# Nanobody substitutions against an actinomycete hemerythrin-like protein

The target is a hemerythrin-like domain-containing protein from Actinomycetes.

Target sequence: MSRVTLSDDLTREHHEIDSAIETFIDELDRGGVQHELLANTLEALRRHIYLEEVILFPPLRDAGIVMPIFVMMREHGQLWRTMDTVAGLLADGNDSSRLRDICTELLDQLLDHNSKEEPVIYPNADTALPLQASTELSRFIGTGRTPDGWVCQHAVE

Starting nanobody, numbered sequentially like the target: QVQLQESGGGLEQAGDSLRLSCAASGLSIRFFAMGWFRQAPGKEREFVAYISHDGGSTYYTNSVKGRFTISRDNAKNTVYLQMNSLKPEDTAVYYCARYRVYAESVGEEGVSYWGQGTQVTVSS

A model of the two together, with the target as the first chain:
């Protein structure tokens, strides 16, 4: 049985995603394009945004955490658009320099986003979620899948 | 090009002060811990100083504690090492380093990018 909290699990997912993007950039600088690593990492990031917008944020907003979540939702839109650009560049395969630049931008955006989300929002996952939401979130972290075609709220400005 | 570029090295006398700069280009330091290492002739490269991404935590090797100060200016994408009360034992090539995100060690194993190095020579 895990001895970690929901906030620990959510933070772990951030760190895994951030570290994977950094690894991709490092390998690109060494002349290798780790296609599967980046593709899997983008999928993980989209899934993480889904669990936040659909499972985590609504009950936290109901509990009074409004302005921080508003900021996070808008930043999710920015991340989503940058991910679309990265995915397109990875699929094209023709411009490693531009792919590197945009992955670097994605990582910077994500580190900035996570630095606000982790201390401000995530502790509330342990203290302010109703049992039903807490249970759903825990189950999703383990085995959940994002519905096909789901797009985050602010993907289109 | 991706690089960490040190500057400010030179020849100094014992007791003098020197300030090293490390400017990053092609990579950001904003959310990364940074460090300084040094390598004296015939010796292994050793840790000198560490600064967290927001400047809230600093660590120093014992031989420089109280004499050296690491600082950063994220807006200029630059990290500094102020070296006061220099000793001949401080003679070395000094390397700037950016750590991997979430690195758990101040040693070389946590470093993802190295600078080219700048020579500091302290005569008695």
């Amino acid at each position: 049985m895990s001895r970690v909290t929901l906030s620990d699990d959510l933070t772990r997912e951030h760190h895994e995603i951030d570290s994977a993007i950094e690894t991709f950039i490092d390998e690109l600088d060494r002349g290798g394009v780790q296609h599967e690593l980046l593709a899997n990492t983008l999928e993980a990031l989209r899934r993480h945004i889904y669990l936040e917008e659909v499972i985590l944020f609504p009950p936290l907003r109901d509990a009074g955490i409004v302005m921080p979540i508003f900021v996070m939702m808008r930043e999710h839109g920015q991340l989503w658009r940058t991910m679309d650009t990265v995915a397109g560049l990875l699929a094209d395969g023709n411009d490693s320099s531009r792919l590197r630049d945009i992955c670097t931008e994605l990582l910077d955006q994500l580190l900035d986003h996570n630095s606000k989300e982790e201390p401000v929002i995530y502790p509330n996952a342990d203290t302010a979620l109703p049992l039903q939401a807490s249970t759903e979130l825990s189950r999703f972290i383990g085995t959940g899948r994002t519905p096909d075609g789901w797009v985050c709220q602010h993907a289109v400005e | 090009q991706v690089q960490l570029q040190e500057s400010g090295g030179g020849l100094e006398q014992a007791g003098d002060s020197l300030r090293l700069s490390c400017a990053a280009s092609g990579l950001s330091i904003r959310f990364f811990a940074m460090g300084w290492f040094r390598q004296a002739p015939g010796k292994e490269r050793e840790f000198v100083a560490y600064i967290s991404h927001d400047g809230g935590s600093t660590y120093y090797t014992n031989s420089v504690k109280g004499r050296f100060t690491i600082s950063r200016d994220n807006a200029k994408n630059t990290v500094y090492l102020q070296m006061n009360s220099l000793k001949p034992e401080d003679t070395a090539v000094y390397y700037c380093a950016r750590y991997r995100v979430y690195a758990e060690s101040v040693g070389e194993e946590g470093v993802s990018y190295w600078g080219q190095g700048t020579q500091v020579t302290v005569s008695s």

All structures and effects described here were computed, and none was measured by experiment.

## CDR3 and its CDR1 neighbours

The first mutant, V101A with S112A in the binder's CDR3, was predicted to be strongly destabilizing for binding. V101 had packed against target E22 and hydrogen-bonded to it through the backbone, while S112 only grazed the target. No reliable pose emerged. Alanine keeps the backbone, so lost side-chain bulk was a plausible cause.

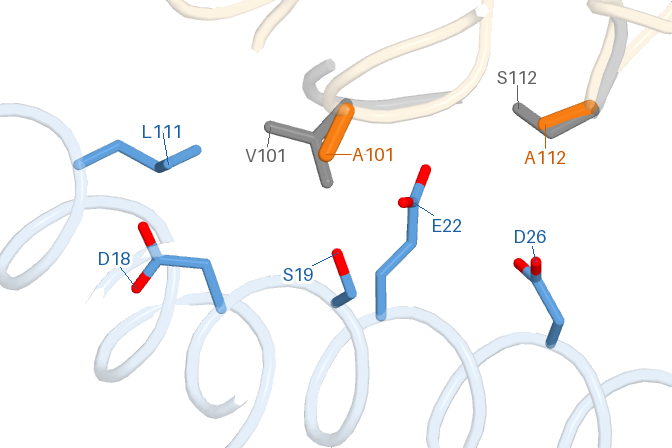
V101A and S112A overlaid on the earlier pose near target E22 and D26, with old side chains gray, new ones orange and target residues blue. Throughout, dashed lines are the polar contacts of just the one model drawn; the description keeps to bonds found in a majority of the models.

R100E with Y102L, also in CDR3, came out far behind the starting design in the predictions. Binder R100 had rested against target E22, and Y102 had packed on target H15 and D18, hydrogen-bonding to the latter. Glutamate probably met repulsion from this acidic patch, and leucine's side chain cannot hydrogen-bond. The model found no convincing pose.

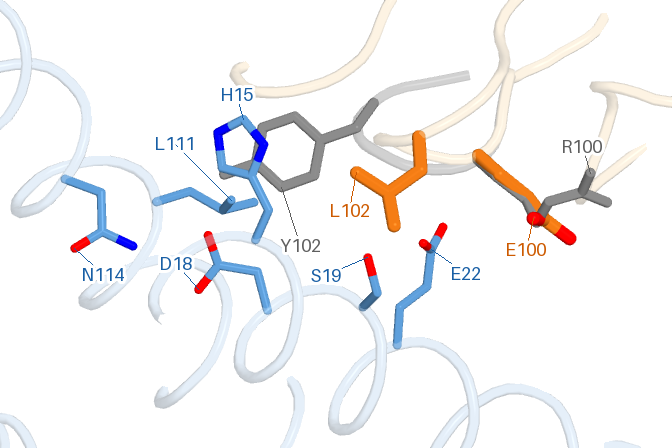
R100E and Y102L overlaid on the earlier pose near target H15, D18 and E22.

With V101Y and Y102N, the modelled binder badly underperformed the start. A large ring replaced the valine against target E22, and a short amide replaced the ring against target H15 and D18. Without a dependable pose, the two effects could not be separated.

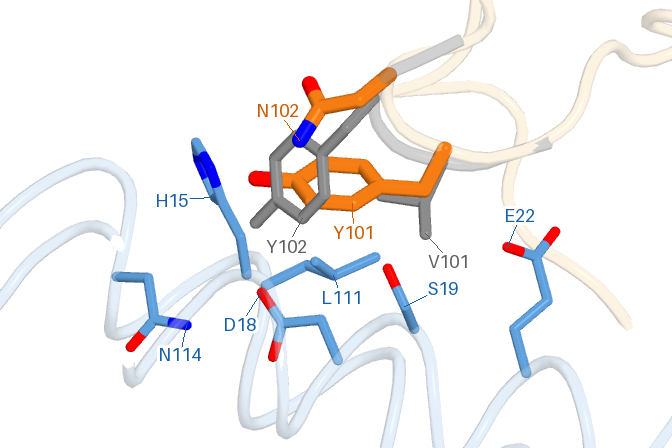
V101Y and Y102N near target H15, D18 and E22.

Introducing R30K in CDR1 with V101A brought a steep decline in predicted binding and no trustworthy pose. Binder R30 had formed a salt bridge with target D112, and lysine kept the charge needed for that. Suspicion therefore fell on V101A, shared with the first mutant.

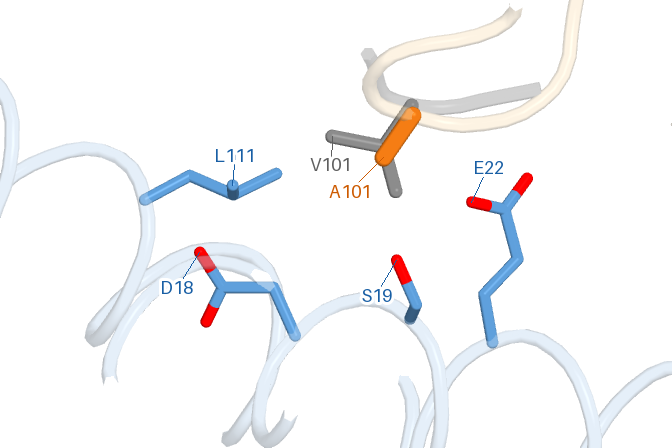
V101A near target D18, E22 and L111.

For F31R in CDR1 with Y102S, computed binding deteriorated sharply, again without a settled pose. F31 had packed on target L111 and D112. Arginine might suit the aspartate but is a poor partner for leucine, and serine was probably too short to replace Y102 against target H15 and D18.

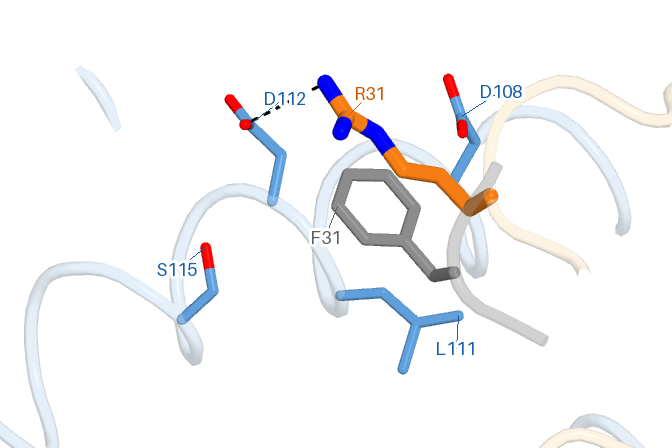
F31R near target D108, L111 and D112.

The predicted affinity of the CDR1 mutant S28T with F31L increased. Where F31 had lain on target L111 and D112, L31 packed on target L107 and D108, and binder R30 moved its salt bridge from target D112 to D108. Position 28 went from brushing target D108 to brushing target R100. Binder F32 traded target L111 for E22, and framework V2 met target D29 as binder Y113 lost its hydrogen bond there. The smaller leucine may have let the loop settle further along the helix. Both substitutions were carried forward in the best design so far.

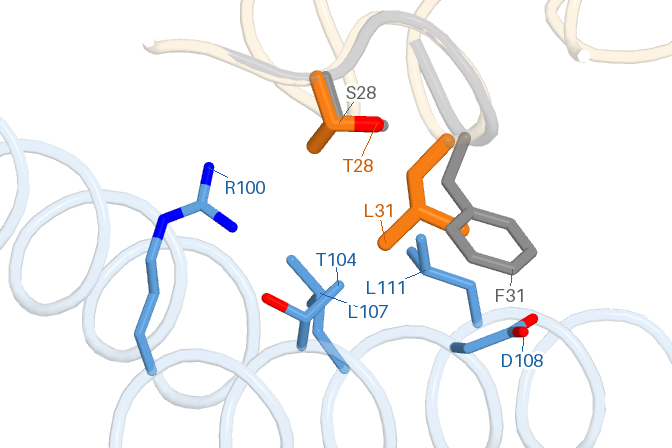
S28T and F31L near target R100, L107 and D108, with the old binder overlaid on the new pose.

R100S with V101S was judged heavily destabilizing for modelled binding and gave no credible pose. Binder R100 now barely reached target E22, whereas V101 packed among target S19, E22 and L111. Putting a small polar serine in that partly hydrophobic site seemed the likelier problem.

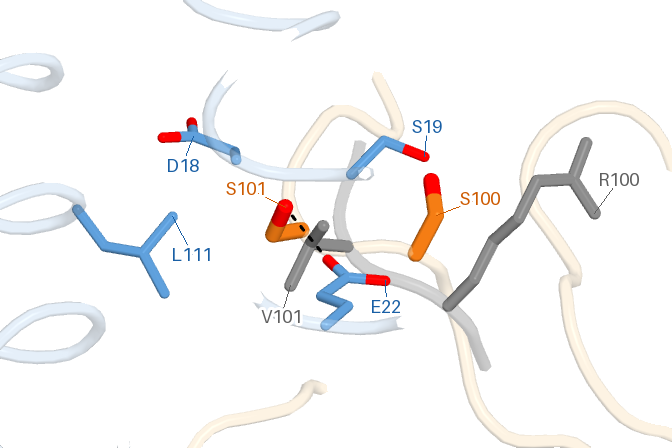
R100S and V101S near target S19, E22 and L111.

V101Y with S112A was predicted to fall behind the best design so far. Y101 kept the backbone hydrogen bond to target E22 and the packing on L111, but lost valine's packing on target S19 and E22. The binder adopted a different pose, with the backbone of A112 hydrogen-bonded to target R100. The ring may have been too large for valine's place.

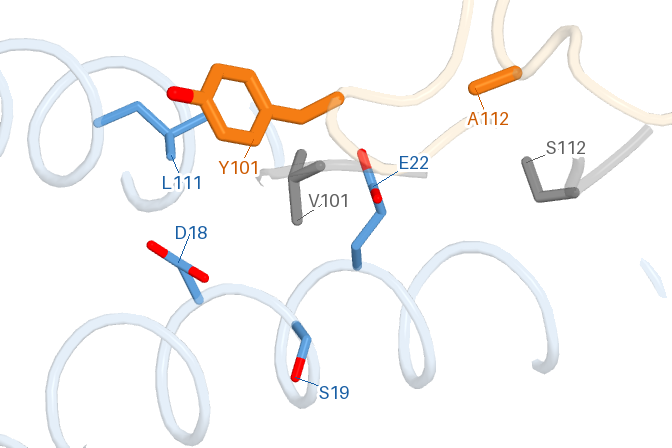
V101Y and S112A near target S19, E22 and L111.

## The CDR1 face and the flanks of CDR3

Carrying F32K in CDR1 and R98N in CDR3, the binder performed far below the best design so far in the model. K32 replaced packing on target E22 with a salt bridge, but N98 made no steady contact where R98 had bridged both target E22 and D26. Binder R30 also lost its salt bridge, and L31 slid from target L107 to L111. The new lysine apparently could not compensate.

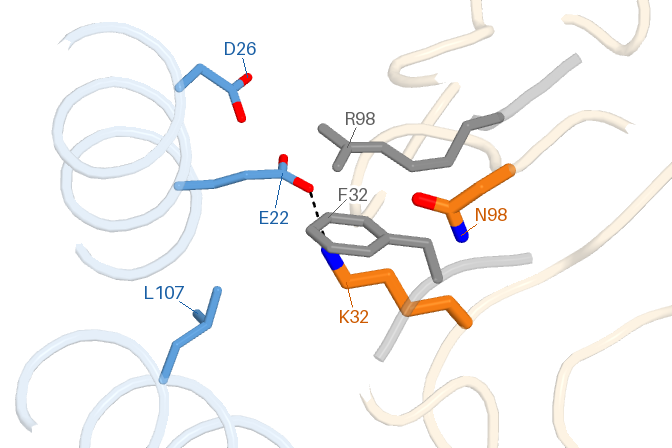
F32K and R98N near target E22 and D26.

Combining L31M with Y102S produced a large drop in predicted binding and no reliable pose. Methionine offered a more flexible chain where L31 had packed on target L107 and D108. Serine removed a ring that touched target H15, D18 and L111, and it had now appeared in two mutants that lacked a pose.

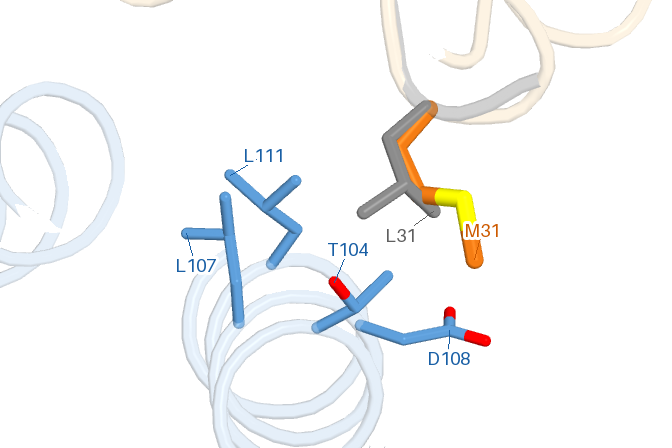
L31M overlaid on the earlier pose near target L107 and D108.

With L31I and the CDR3 substitution Y99L, expected binding deteriorated greatly. I31 kept target L107 and D108 and added T104, binder T28 gained a hydrogen bond to target R100, and position 99 lost only a faint touch on target E22. These contacts did not explain the result.

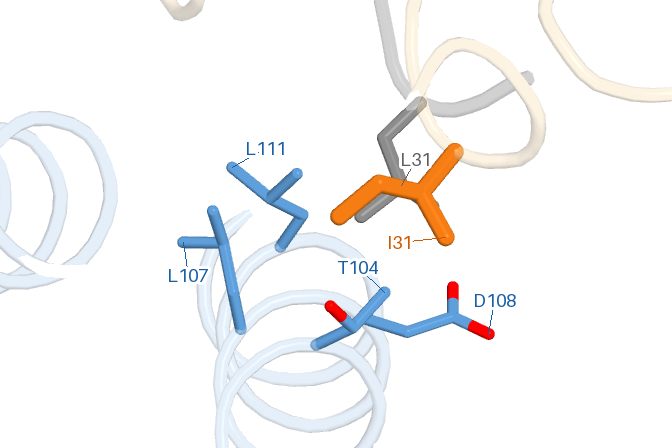
L31I near target T104, L107 and D108.

Computed affinity decreased steeply for R30K with Y113F in CDR3. The pose changed, and K30 paired with target D112 instead of D108. Y113 had packed on target D26 and hydrogen-bonded to target R30, whereas F113, lacking the hydroxyl, lay against target R100. Either polar contact may have helped hold the earlier orientation.

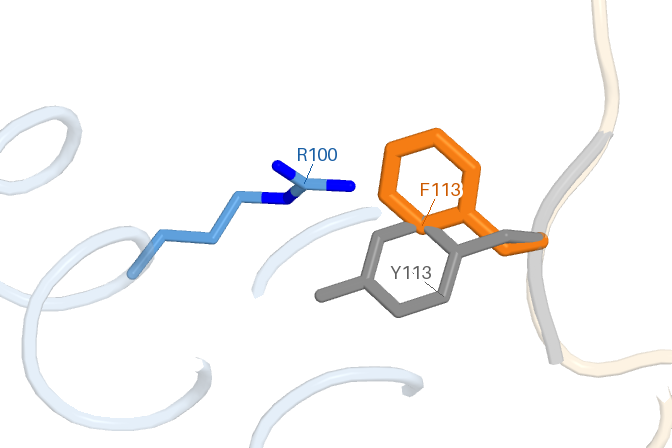
Y113F near target R100, with the old binder overlaid on the new pose.

## Contacts along the target's two helices

F32N with Y102N was predicted to be stabilizing for binding. N32 hydrogen-bonded to target E22, on which phenylalanine had only packed. N102 kept the packing on target H15 and the hydrogen bond to D18, though it no longer reached L111. Binder V101 gained packing on target D18, while Y113 left target D26. Compact amides can donate hydrogen bonds to carboxylates, which may explain their fit here. Y102N had fared poorly alongside V101Y, so its value evidently depended on context. This pair was carried forward too.

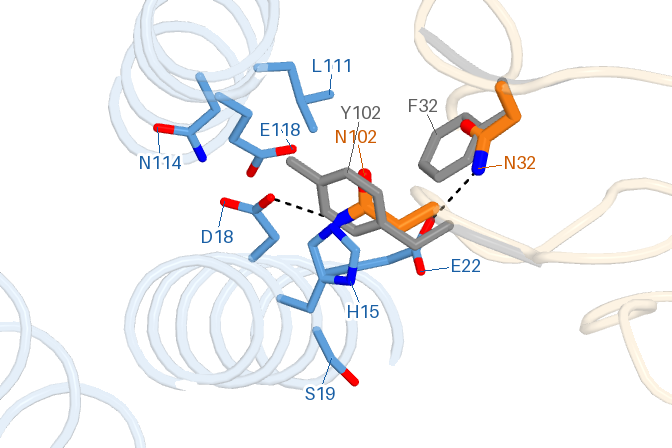
F32N and Y102N near target H15, D18 and E22.

T28S with L31F, restoring two starting residues, came out far behind the new best design in the calculations. T28 had been hydrogen-bonding to target R100, which S28 only skimmed. F31 kept leucine's contacts and added target T104 and L111, so broader packing did not ensure better predicted binding. The lost hydrogen bond may have mattered more.

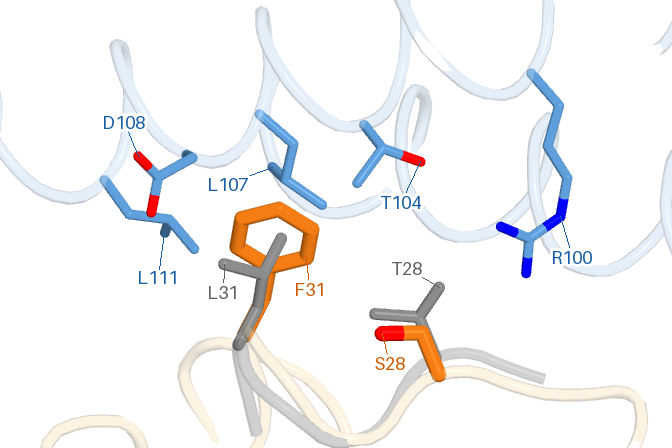
T28S and L31F near target R100, L107, D108 and L111.

With R30G and Y113M, the modelled binder underperformed the best design so far by a wide margin. Glycine gave up the salt bridge to target D108, and methionine barely reached target R30, to which Y113 had hydrogen-bonded. The binder probably lost an anchor on each helix.

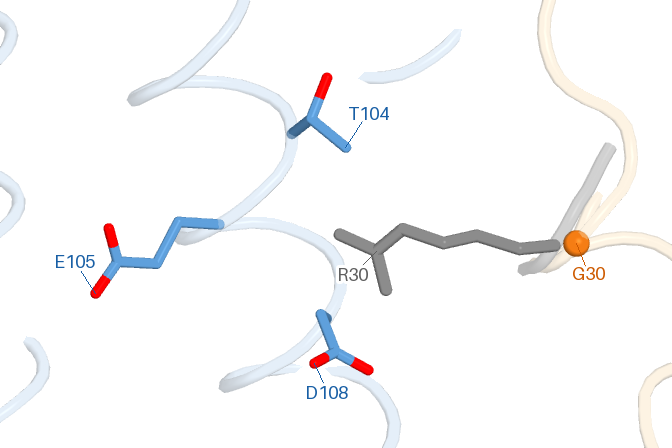
R30G near target T104, E105 and D108.

Introducing V101Y with N102Y led to a severe decline in predicted binding, with no convincing pose. V101 had nestled among target D18, E22 and L111, next to N102 on target H15 and D18. Tyrosine had been accommodated at 102 before, which pointed to crowding by the ring at 101.

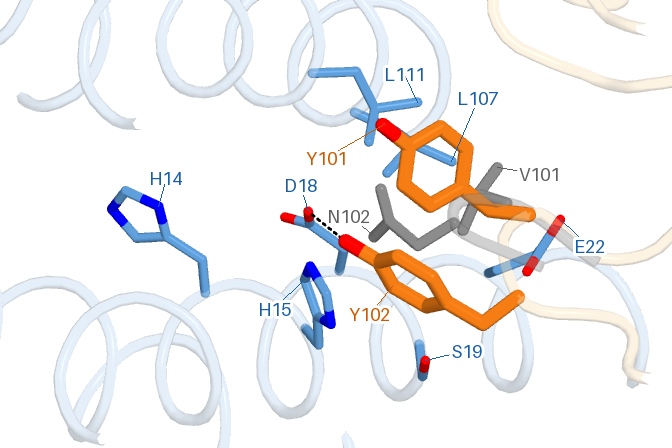
V101Y and N102Y near target H15, D18, E22 and L111.

For L31F with N32F, computed binding deteriorated sharply and no dependable pose remained. The substitutions removed the hydrogen bond from N32 to target E22 and enlarged the residue against target L107 and D108. The starting design had carried both rings, so bulk alone was an incomplete explanation.

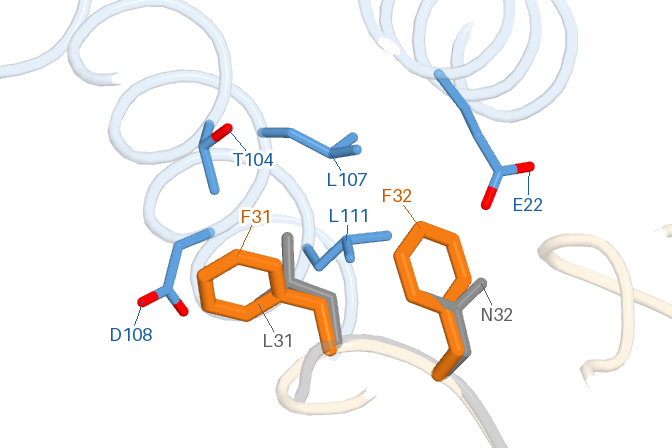
L31F and N32F overlaid on the earlier pose near target E22, L107 and D108.

## What the target wants from a binder

The best design overall carried S28T, F31L, F32N and Y102N. It was predicted to bind far better than the start, with a confidently modelled interface.

Final sequence: QVQLQESGGGLEQAGDSLRLSCAASGLTIRLNAMGWFRQAPGKEREFVAYISHDGGSTYYTNSVKGRFTISRDNAKNTVYLQMNSLKPEDTAVYYCARYRVNAESVGEEGVSYWGQGTQVTVSS

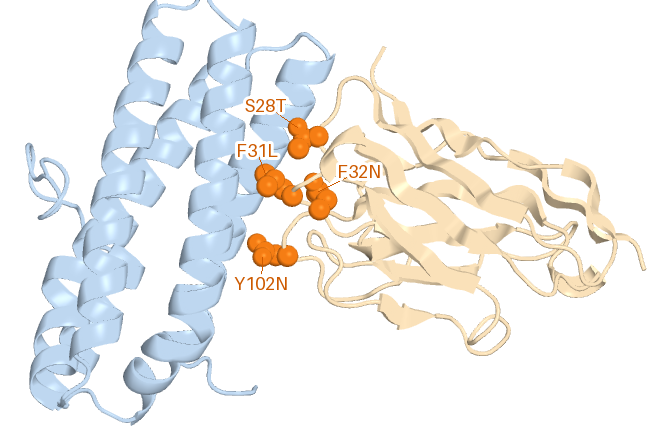
The final complex, with the target pale blue, the binder pale orange and side chains that differ from the start as orange spheres.

Because substitutions always came in pairs, preferences at single positions remain inferences. Along the helix bearing target H15, D18, E22 and D26, the predictions favored hydrogen-bond donors and a well-placed positive charge: binder N32 at E22, N102 at H15 and D18, and R98 bridging E22 and D26. They also favored a compact hydrophobic valine at binder position 101, among target D18, E22 and L111. Every mutant with alanine, serine or tyrosine there lost ground.

On the other helix, they favored binder L31 against target L107 and D108, binder R30 paired with target D108, and binder T28 hydrogen-bonded to target R100. At the edge, binder Y113 offered a hydroxyl to target R30, and V2 packed on target D29.

The predictions argued against resizing binder position 101, placing serine or leucine at 102, adding negative charge near target E22, and replacing binder R30, R98 or Y113. Side chains matched in size and polarity to their partners were favored over those that simply touched more of the target.